Tuning a minibinder against a glutamine amidotransferase

The target is a glutamine amidotransferase from Actinomycetes, possibly a single domain of it: MTGRPFLLLTSRVDDALAAQERAAFLRLTGLGDDAVVHVRLEQGPVLPLDVTAYAGVVLGGSPFTVSEPDSAKSATERRVEGELTVLVRELVERQVPYLGLCYGVGATSLALGGVVDRTYGEPVGTTTVRITDAGRDDPVFGALPDTFAAFVGHKEAATEPPPGAVVVATSDACPVQAYRVGSCAWVTQFHPELEVETFVERIRAYAHLGYFRPDEQDAIIDVVRAADVSAAHDVLRRFVAAFR

The starting binder has 94 residues: NKKKKKKGKNGYNLFHLMQFEDLLEKLGFLYKDQFEDGKISKEKFKELAKKIEEYLSGLSPEIGKKFKEFVKEKLKSDDDSVELSDLIDFYAEN

The binder's first helix lies against a largely hydrophobic target surface that includes Pro123, Val124, Phe199, Tyr206, Tyr211 and Phe212, and reaches toward the charged Arg12, Glu68 and Glu77. Its second helix meets the target around Ala72, and its fourth touches Tyr211. Every structure and binding outcome here is computed, and none is measured. Each step modifies the best design so far and is compared with it.

What happens when binder glutamate 21 goes to isoleucine? The substitution is predicted to strengthen binding and is kept. Glu21 forms a salt bridge with the target's Arg202 and a hydrogen bond to Tyr206. Isoleucine gives up both but still packs on Tyr206, suggesting that a greasy side chain suits this ring better. Binder Ile88 also gains contact with the target's Tyr211, while binder Tyr31 loses it.

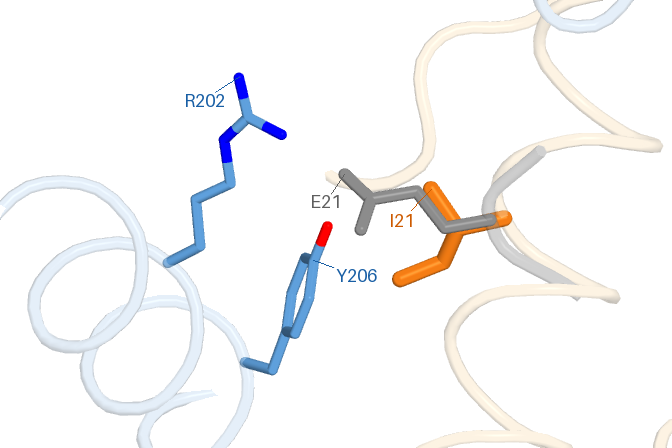
Glutamate 21 to isoleucine near target Arg202 and Tyr206, with the old side chain gray, the new one orange and target residues blue. In every panel, a dashed line is a polar contact in that particular model; a bond that most other predictions lack is treated as absent in the text.

How about glutamate 25 to glutamine, with leucine 84 to asparagine? Predicted binding is reduced. Glu25 makes a salt bridge with the target's Arg12 and a hydrogen bond to the Val13 backbone, whereas neutral glutamine only grazes that loop. Asn84 adds a hydrogen bond to the target's Tyr211, so the lost charge is the likelier culprit.

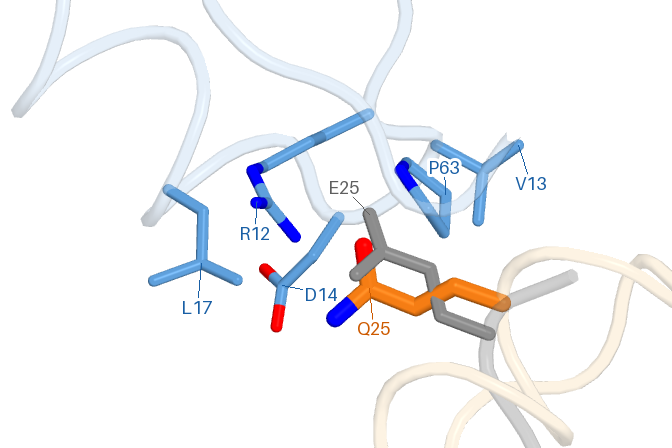
Glutamate 25 to glutamine beside target Arg12, Val13 and Pro63.

What of isoleucine 21 to threonine, plus lysine 32 to histidine? The pair underperforms in silico. Thr21 hydrogen-bonds to the target's Tyr206, but binder Met18 stops packing on that ring. Position 32 only brushes the target's Asp14 either way. Tyr206 again seems to prefer nonpolar company.

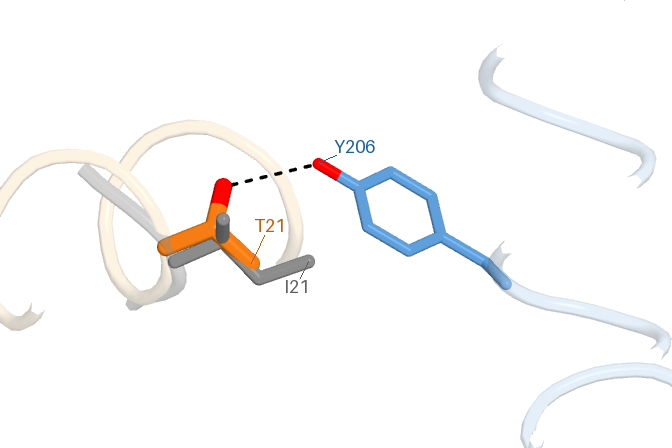
Isoleucine 21 to threonine beside target Tyr206.

How does isoleucine 88 to glutamine fare? It is computed to be unfavorable. Isoleucine rests against the target's Tyr211, while polar glutamine finds no lasting partner, which points to a useful hydrophobic contact here.

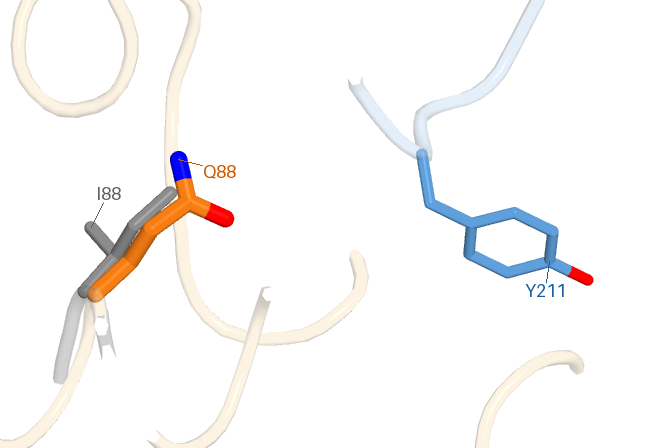
Isoleucine 88 to glutamine near target Tyr211.

What follows from phenylalanine 15 to glutamate and glutamate 25 to arginine? Predicted binding is sharply reduced, and the complex can no longer be modelled reliably. One substitution puts a charge where a ring lay on the target's Pro123 and Val124. The other points a positive charge at its Arg12. Either could be responsible.

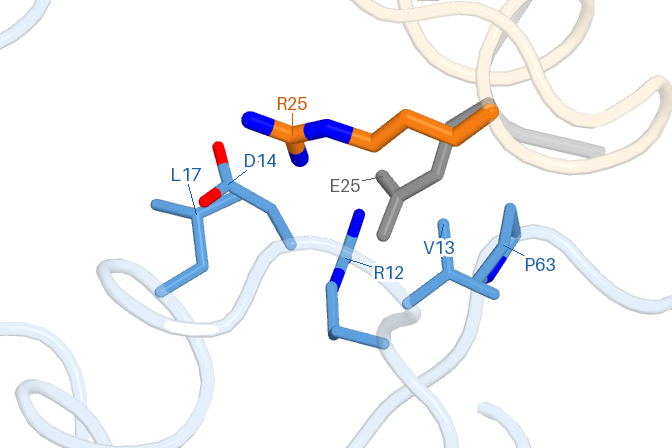
Glutamate 25 to arginine, overlaid on the earlier pose, near target Arg12, Val13 and Pro63.

And methionine 18 to phenylalanine, with tyrosine 55 to phenylalanine? Together they are predicted to weaken binding greatly. Phe18 keeps methionine's target partners, Val124, Phe199 and Tyr206, but binder Phe15 loses touch with Val124, perhaps through crowding. Phe55 still packs, yet lacks the hydroxyl that bonded to the target's Glu68. The blame cannot be divided.

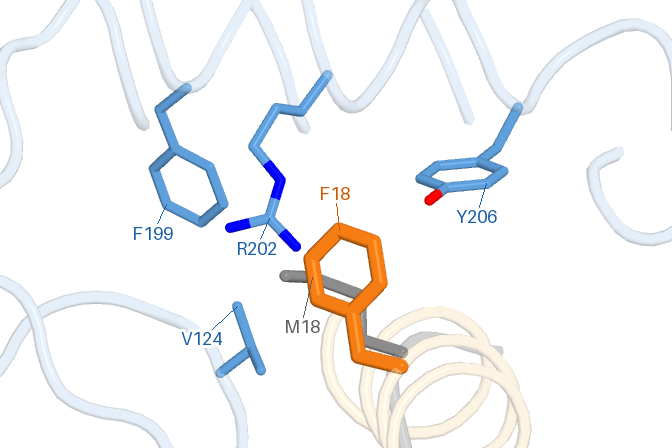
Methionine 18 to phenylalanine among target Val124, Phe199 and Tyr206.

What do asparagine 1 to glutamate and lysine 26 to tyrosine do? They underperform badly in silico, leaving the binder's placement uncertain. Asn1 has no stable target contact, whereas Lys26 forms salt bridges with the target's Glu68 and Glu77. Removing the positive charge from that acidic patch is the more plausible cause.

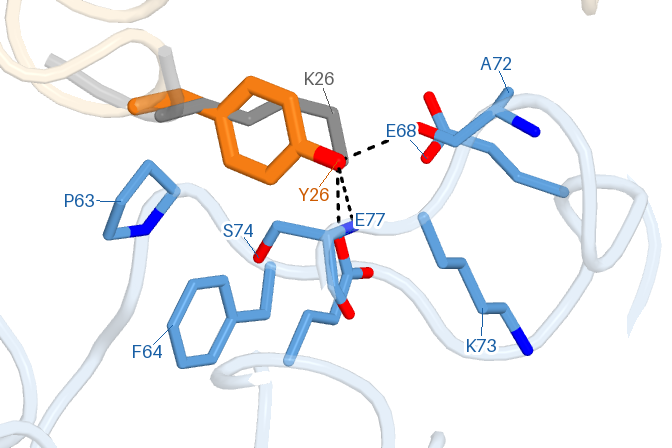
Lysine 26 to tyrosine near target Phe64, Glu68 and Glu77.

How do asparagine 1 to aspartate, tyrosine 31 to phenylalanine and tyrosine 91 to phenylalanine combine? The trio is computed to be unfavorable. Position 1 stays free, ring 31 shifts from the target's Leu209 to Tyr211, and ring 91 loses its faint contact with Lys155. Binder Met18 also leaves the target's Tyr206. No single cause stands out.

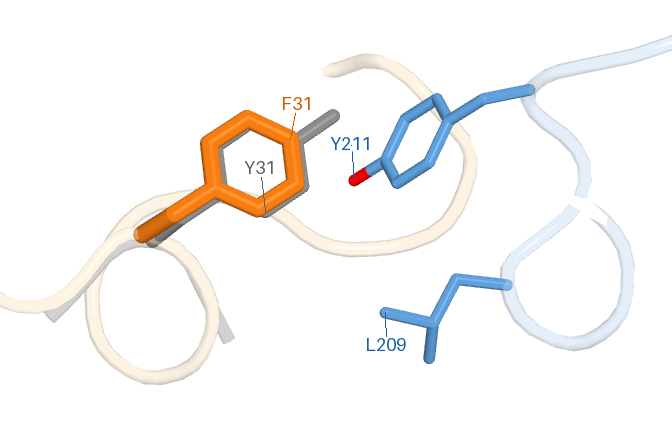
Tyrosine 31 to phenylalanine beside target Leu209 and Tyr211.

What does glutamate 25 to lysine do alone? It is predicted to weaken binding severely, and no trustworthy pose emerges. This step isolates position 25. Lysine probably repels the target's Arg12, and it cannot accept a hydrogen bond from the Val13 backbone as glutamate can.

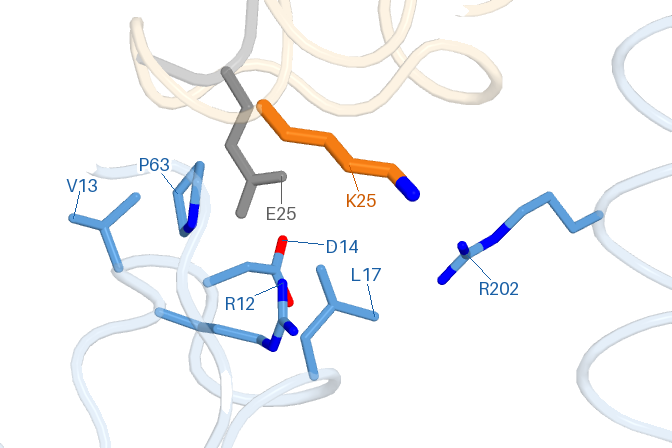
Glutamate 25 to lysine near target Arg12, Val13 and Pro63.

What about lysine 6 to arginine, asparagine 10 to threonine and glycine 58 to alanine? Predicted binding is improved, and all three carry forward. Position 6 stays clear of the target, while Thr10 gains packing on the target's Ile220. Ala58 trades glycine's backbone hydrogen bond to the target's Ser71 for packing on Ser71 and Ala72. Small additions of nonpolar surface may explain the gain, and alanine also generally steadies helices.

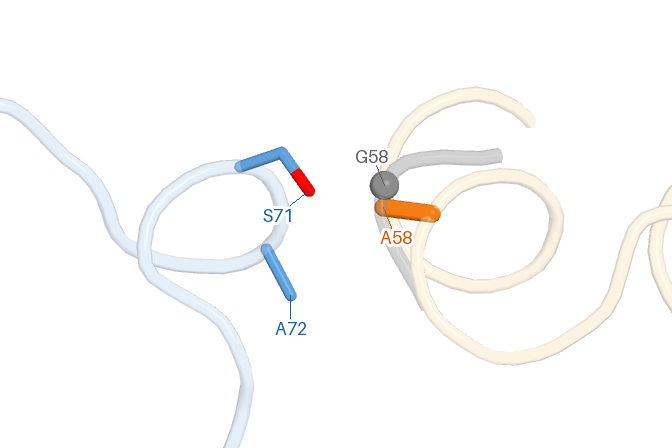
Glycine 58 to alanine beside target Ser71 and Ala72.

How does the design respond to glutamate 25 to isoleucine and lysine 32 to isoleucine? Predicted binding falls steeply, with no dependable bound structure. Isoleucine can sustain neither Glu25's salt bridge to the target's Arg12 nor the one Lys32 now makes with Asp14. Unlike Tyr206, this charged loop appears to need complementary charges.

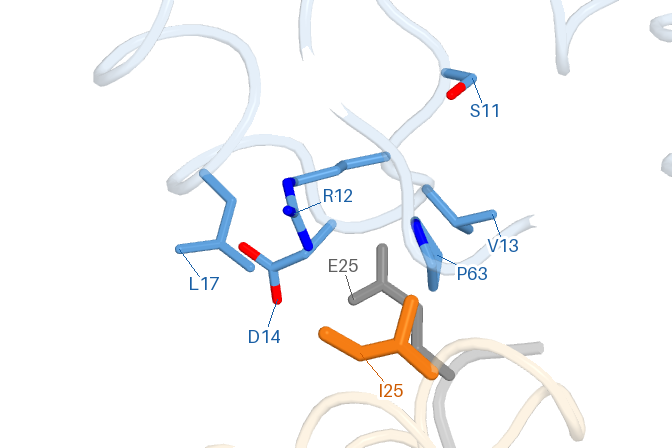
Glutamate 25 to isoleucine near target Arg12, Val13 and Asp14.

What comes of tyrosine 55 to glutamate and aspartate 89 to glutamate? The pair is computed to be strongly unfavorable, and the pose becomes unreliable. Asp89 only skims the target's Tyr211, but Tyr55 packs on its Glu68 and Ala72 and hydrogen-bonds to Glu68. Replacing that ring with an acid likely sets two negative charges against each other.

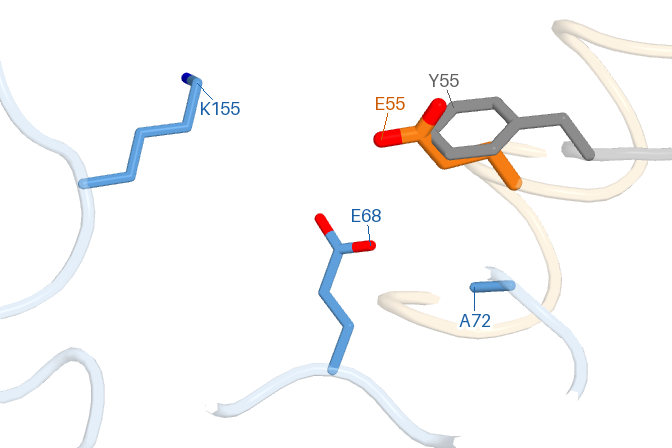
Tyrosine 55 to glutamate near target Glu68 and Ala72.

How do leucine 84 to phenylalanine and isoleucine 88 to valine perform? They outperform the best design so far in silico, and both stay. Leu84 at this point packs on the target's Leu209, whereas phenylalanine reaches Tyr211 as well. The smaller Val88 keeps its contact with Tyr211, so the pair plausibly covers that ring more fully.

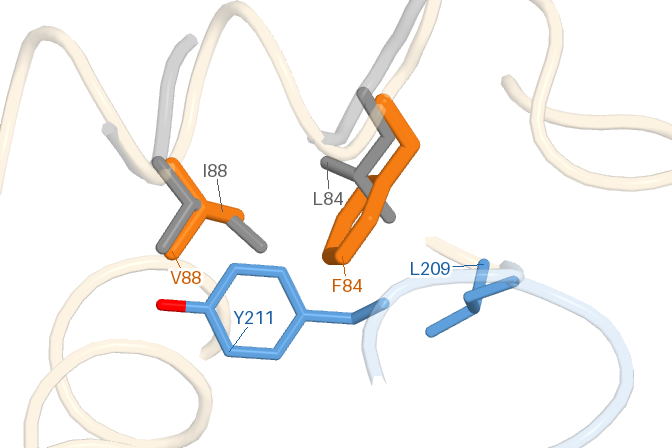
Leucine 84 to phenylalanine and isoleucine 88 to valine beside target Leu209 and Tyr211.

What about leucine 17 to isoleucine, with aspartate 22 to tyrosine? This step is predicted to weaken binding. Ile17 retains leucine's aromatic target partners, but Tyr22 merely packs on the target's Arg12 and Pro63, giving up aspartate's salt bridge to Arg12. Binder Tyr12, Asn13 and Phe15 also shed contacts, and new hydrogen bonds from binder Asp89 and Tyr91 apparently do not compensate.

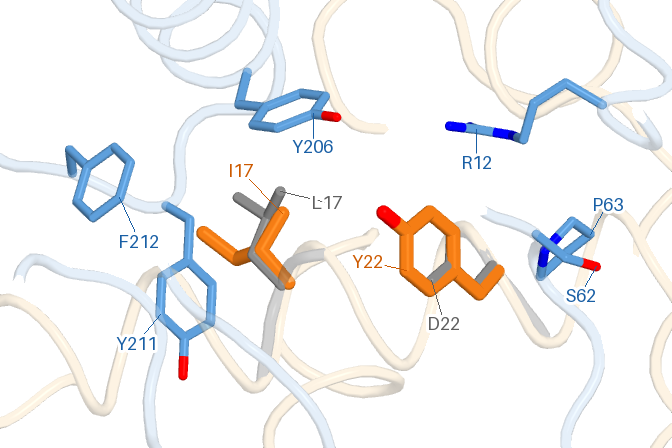
Leucine 17 to isoleucine and aspartate 22 to tyrosine, with target Arg12, Pro63, Tyr206, Tyr211 and Phe212.

What happens with lysine 9 to arginine and glycine 11 to leucine? The pair is computed to be favorable and is adopted. Where lysine had no firm contact, Arg9 packs on the target's Tyr211 and Phe212 and makes hydrogen bonds with Tyr211 and Glu216. Leu11 rests on the target's Val124 and Gly125, in a region glycine scarcely reached. Binder Arg6 gains a salt bridge to the target's Glu216, though it also nears the positive Arg213. The broader footprint seems to outweigh some packing lost by binder Leu17 and Met18.

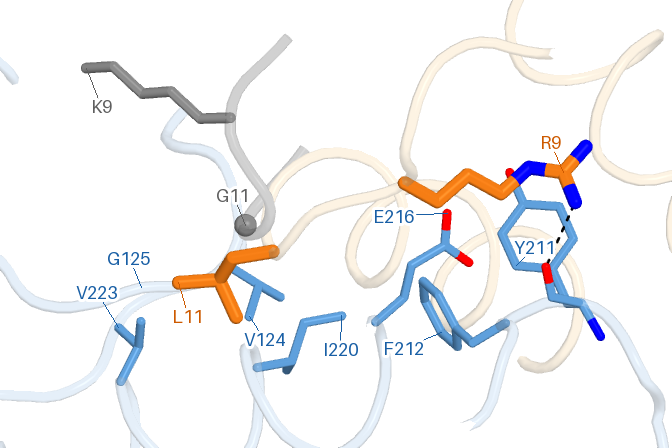
Lysine 9 to arginine and glycine 11 to leucine, with the old binder overlaid on the new pose, near target Val124, Gly125, Tyr211, Phe212 and Glu216.

And arginine 6 to tyrosine, with lysine 32 to arginine? Predicted binding is essentially unchanged, so neither is kept. Tyr6 loses both the attraction to the target's Glu216 and the repulsion from Arg213, which may cancel out. Arg32 preserves the salt bridge to the target's Asp14.

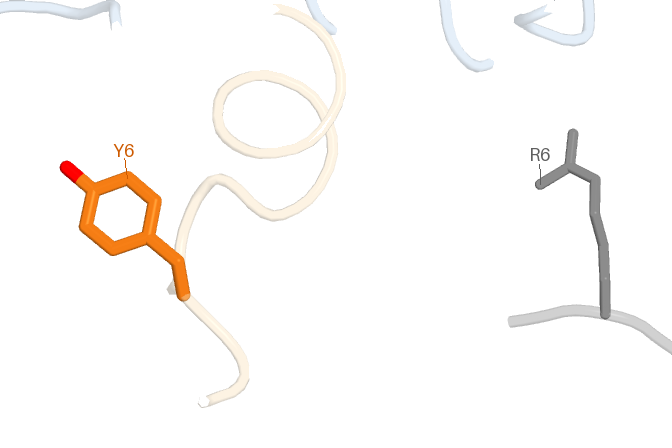
Arginine 6 to tyrosine, with the old binder overlaid on the new pose and no target residue close enough to draw.

The best design overall carries Arg6, Arg9, Thr10, Leu11, Ile21, Ala58, Phe84 and Val88. It far outperforms the start in silico, with a confidently modelled interface. Its sequence is: NKKKKRKGRTLYNLFHLMQFIDLLEKLGFLYKDQFEDGKISKEKFKELAKKIEEYLSALSPEIGKKFKEFVKEKLKSDDDSVEFSDLVDFYAEN

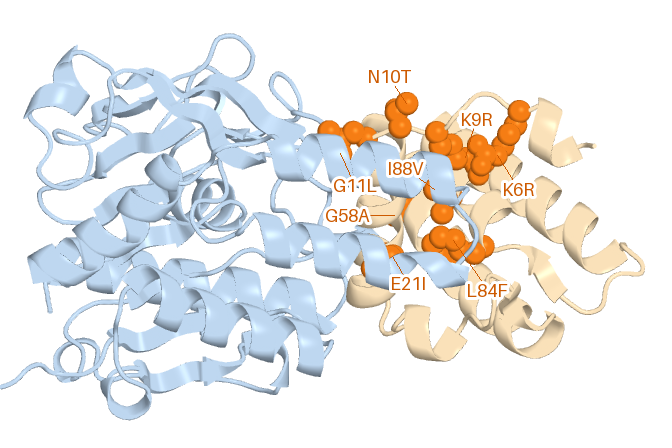
The final complex, with the target pale blue, the binder pale orange and side chains that differ from the start as orange spheres.

The predictions favor a binder that meets this target's hydrophobic surface with nonpolar side chains. Ile21 suits the target's Tyr206, and a hydrophobic residue at 88 suits Tyr211. Binder Leu14, Phe15, Leu17 and Met18 fill out that core. Arg9, Leu11, Ala58 and Phe84 extend the packing, although each was tested only alongside other substitutions.

Around the core, the predictions favor matched charges. The clearest case is binder Glu25 facing the target's Arg12. Steps with combined substitutions also support Asp22 at Arg12, Lys26 at Glu68 and Glu77, a positive residue at 32 for Asp14, and Tyr55 with its hydroxyl on Glu68. They argue against polar replacements at binder positions 21 and 88, an acid at 55, and above all the loss or reversal of the negative charge at 25.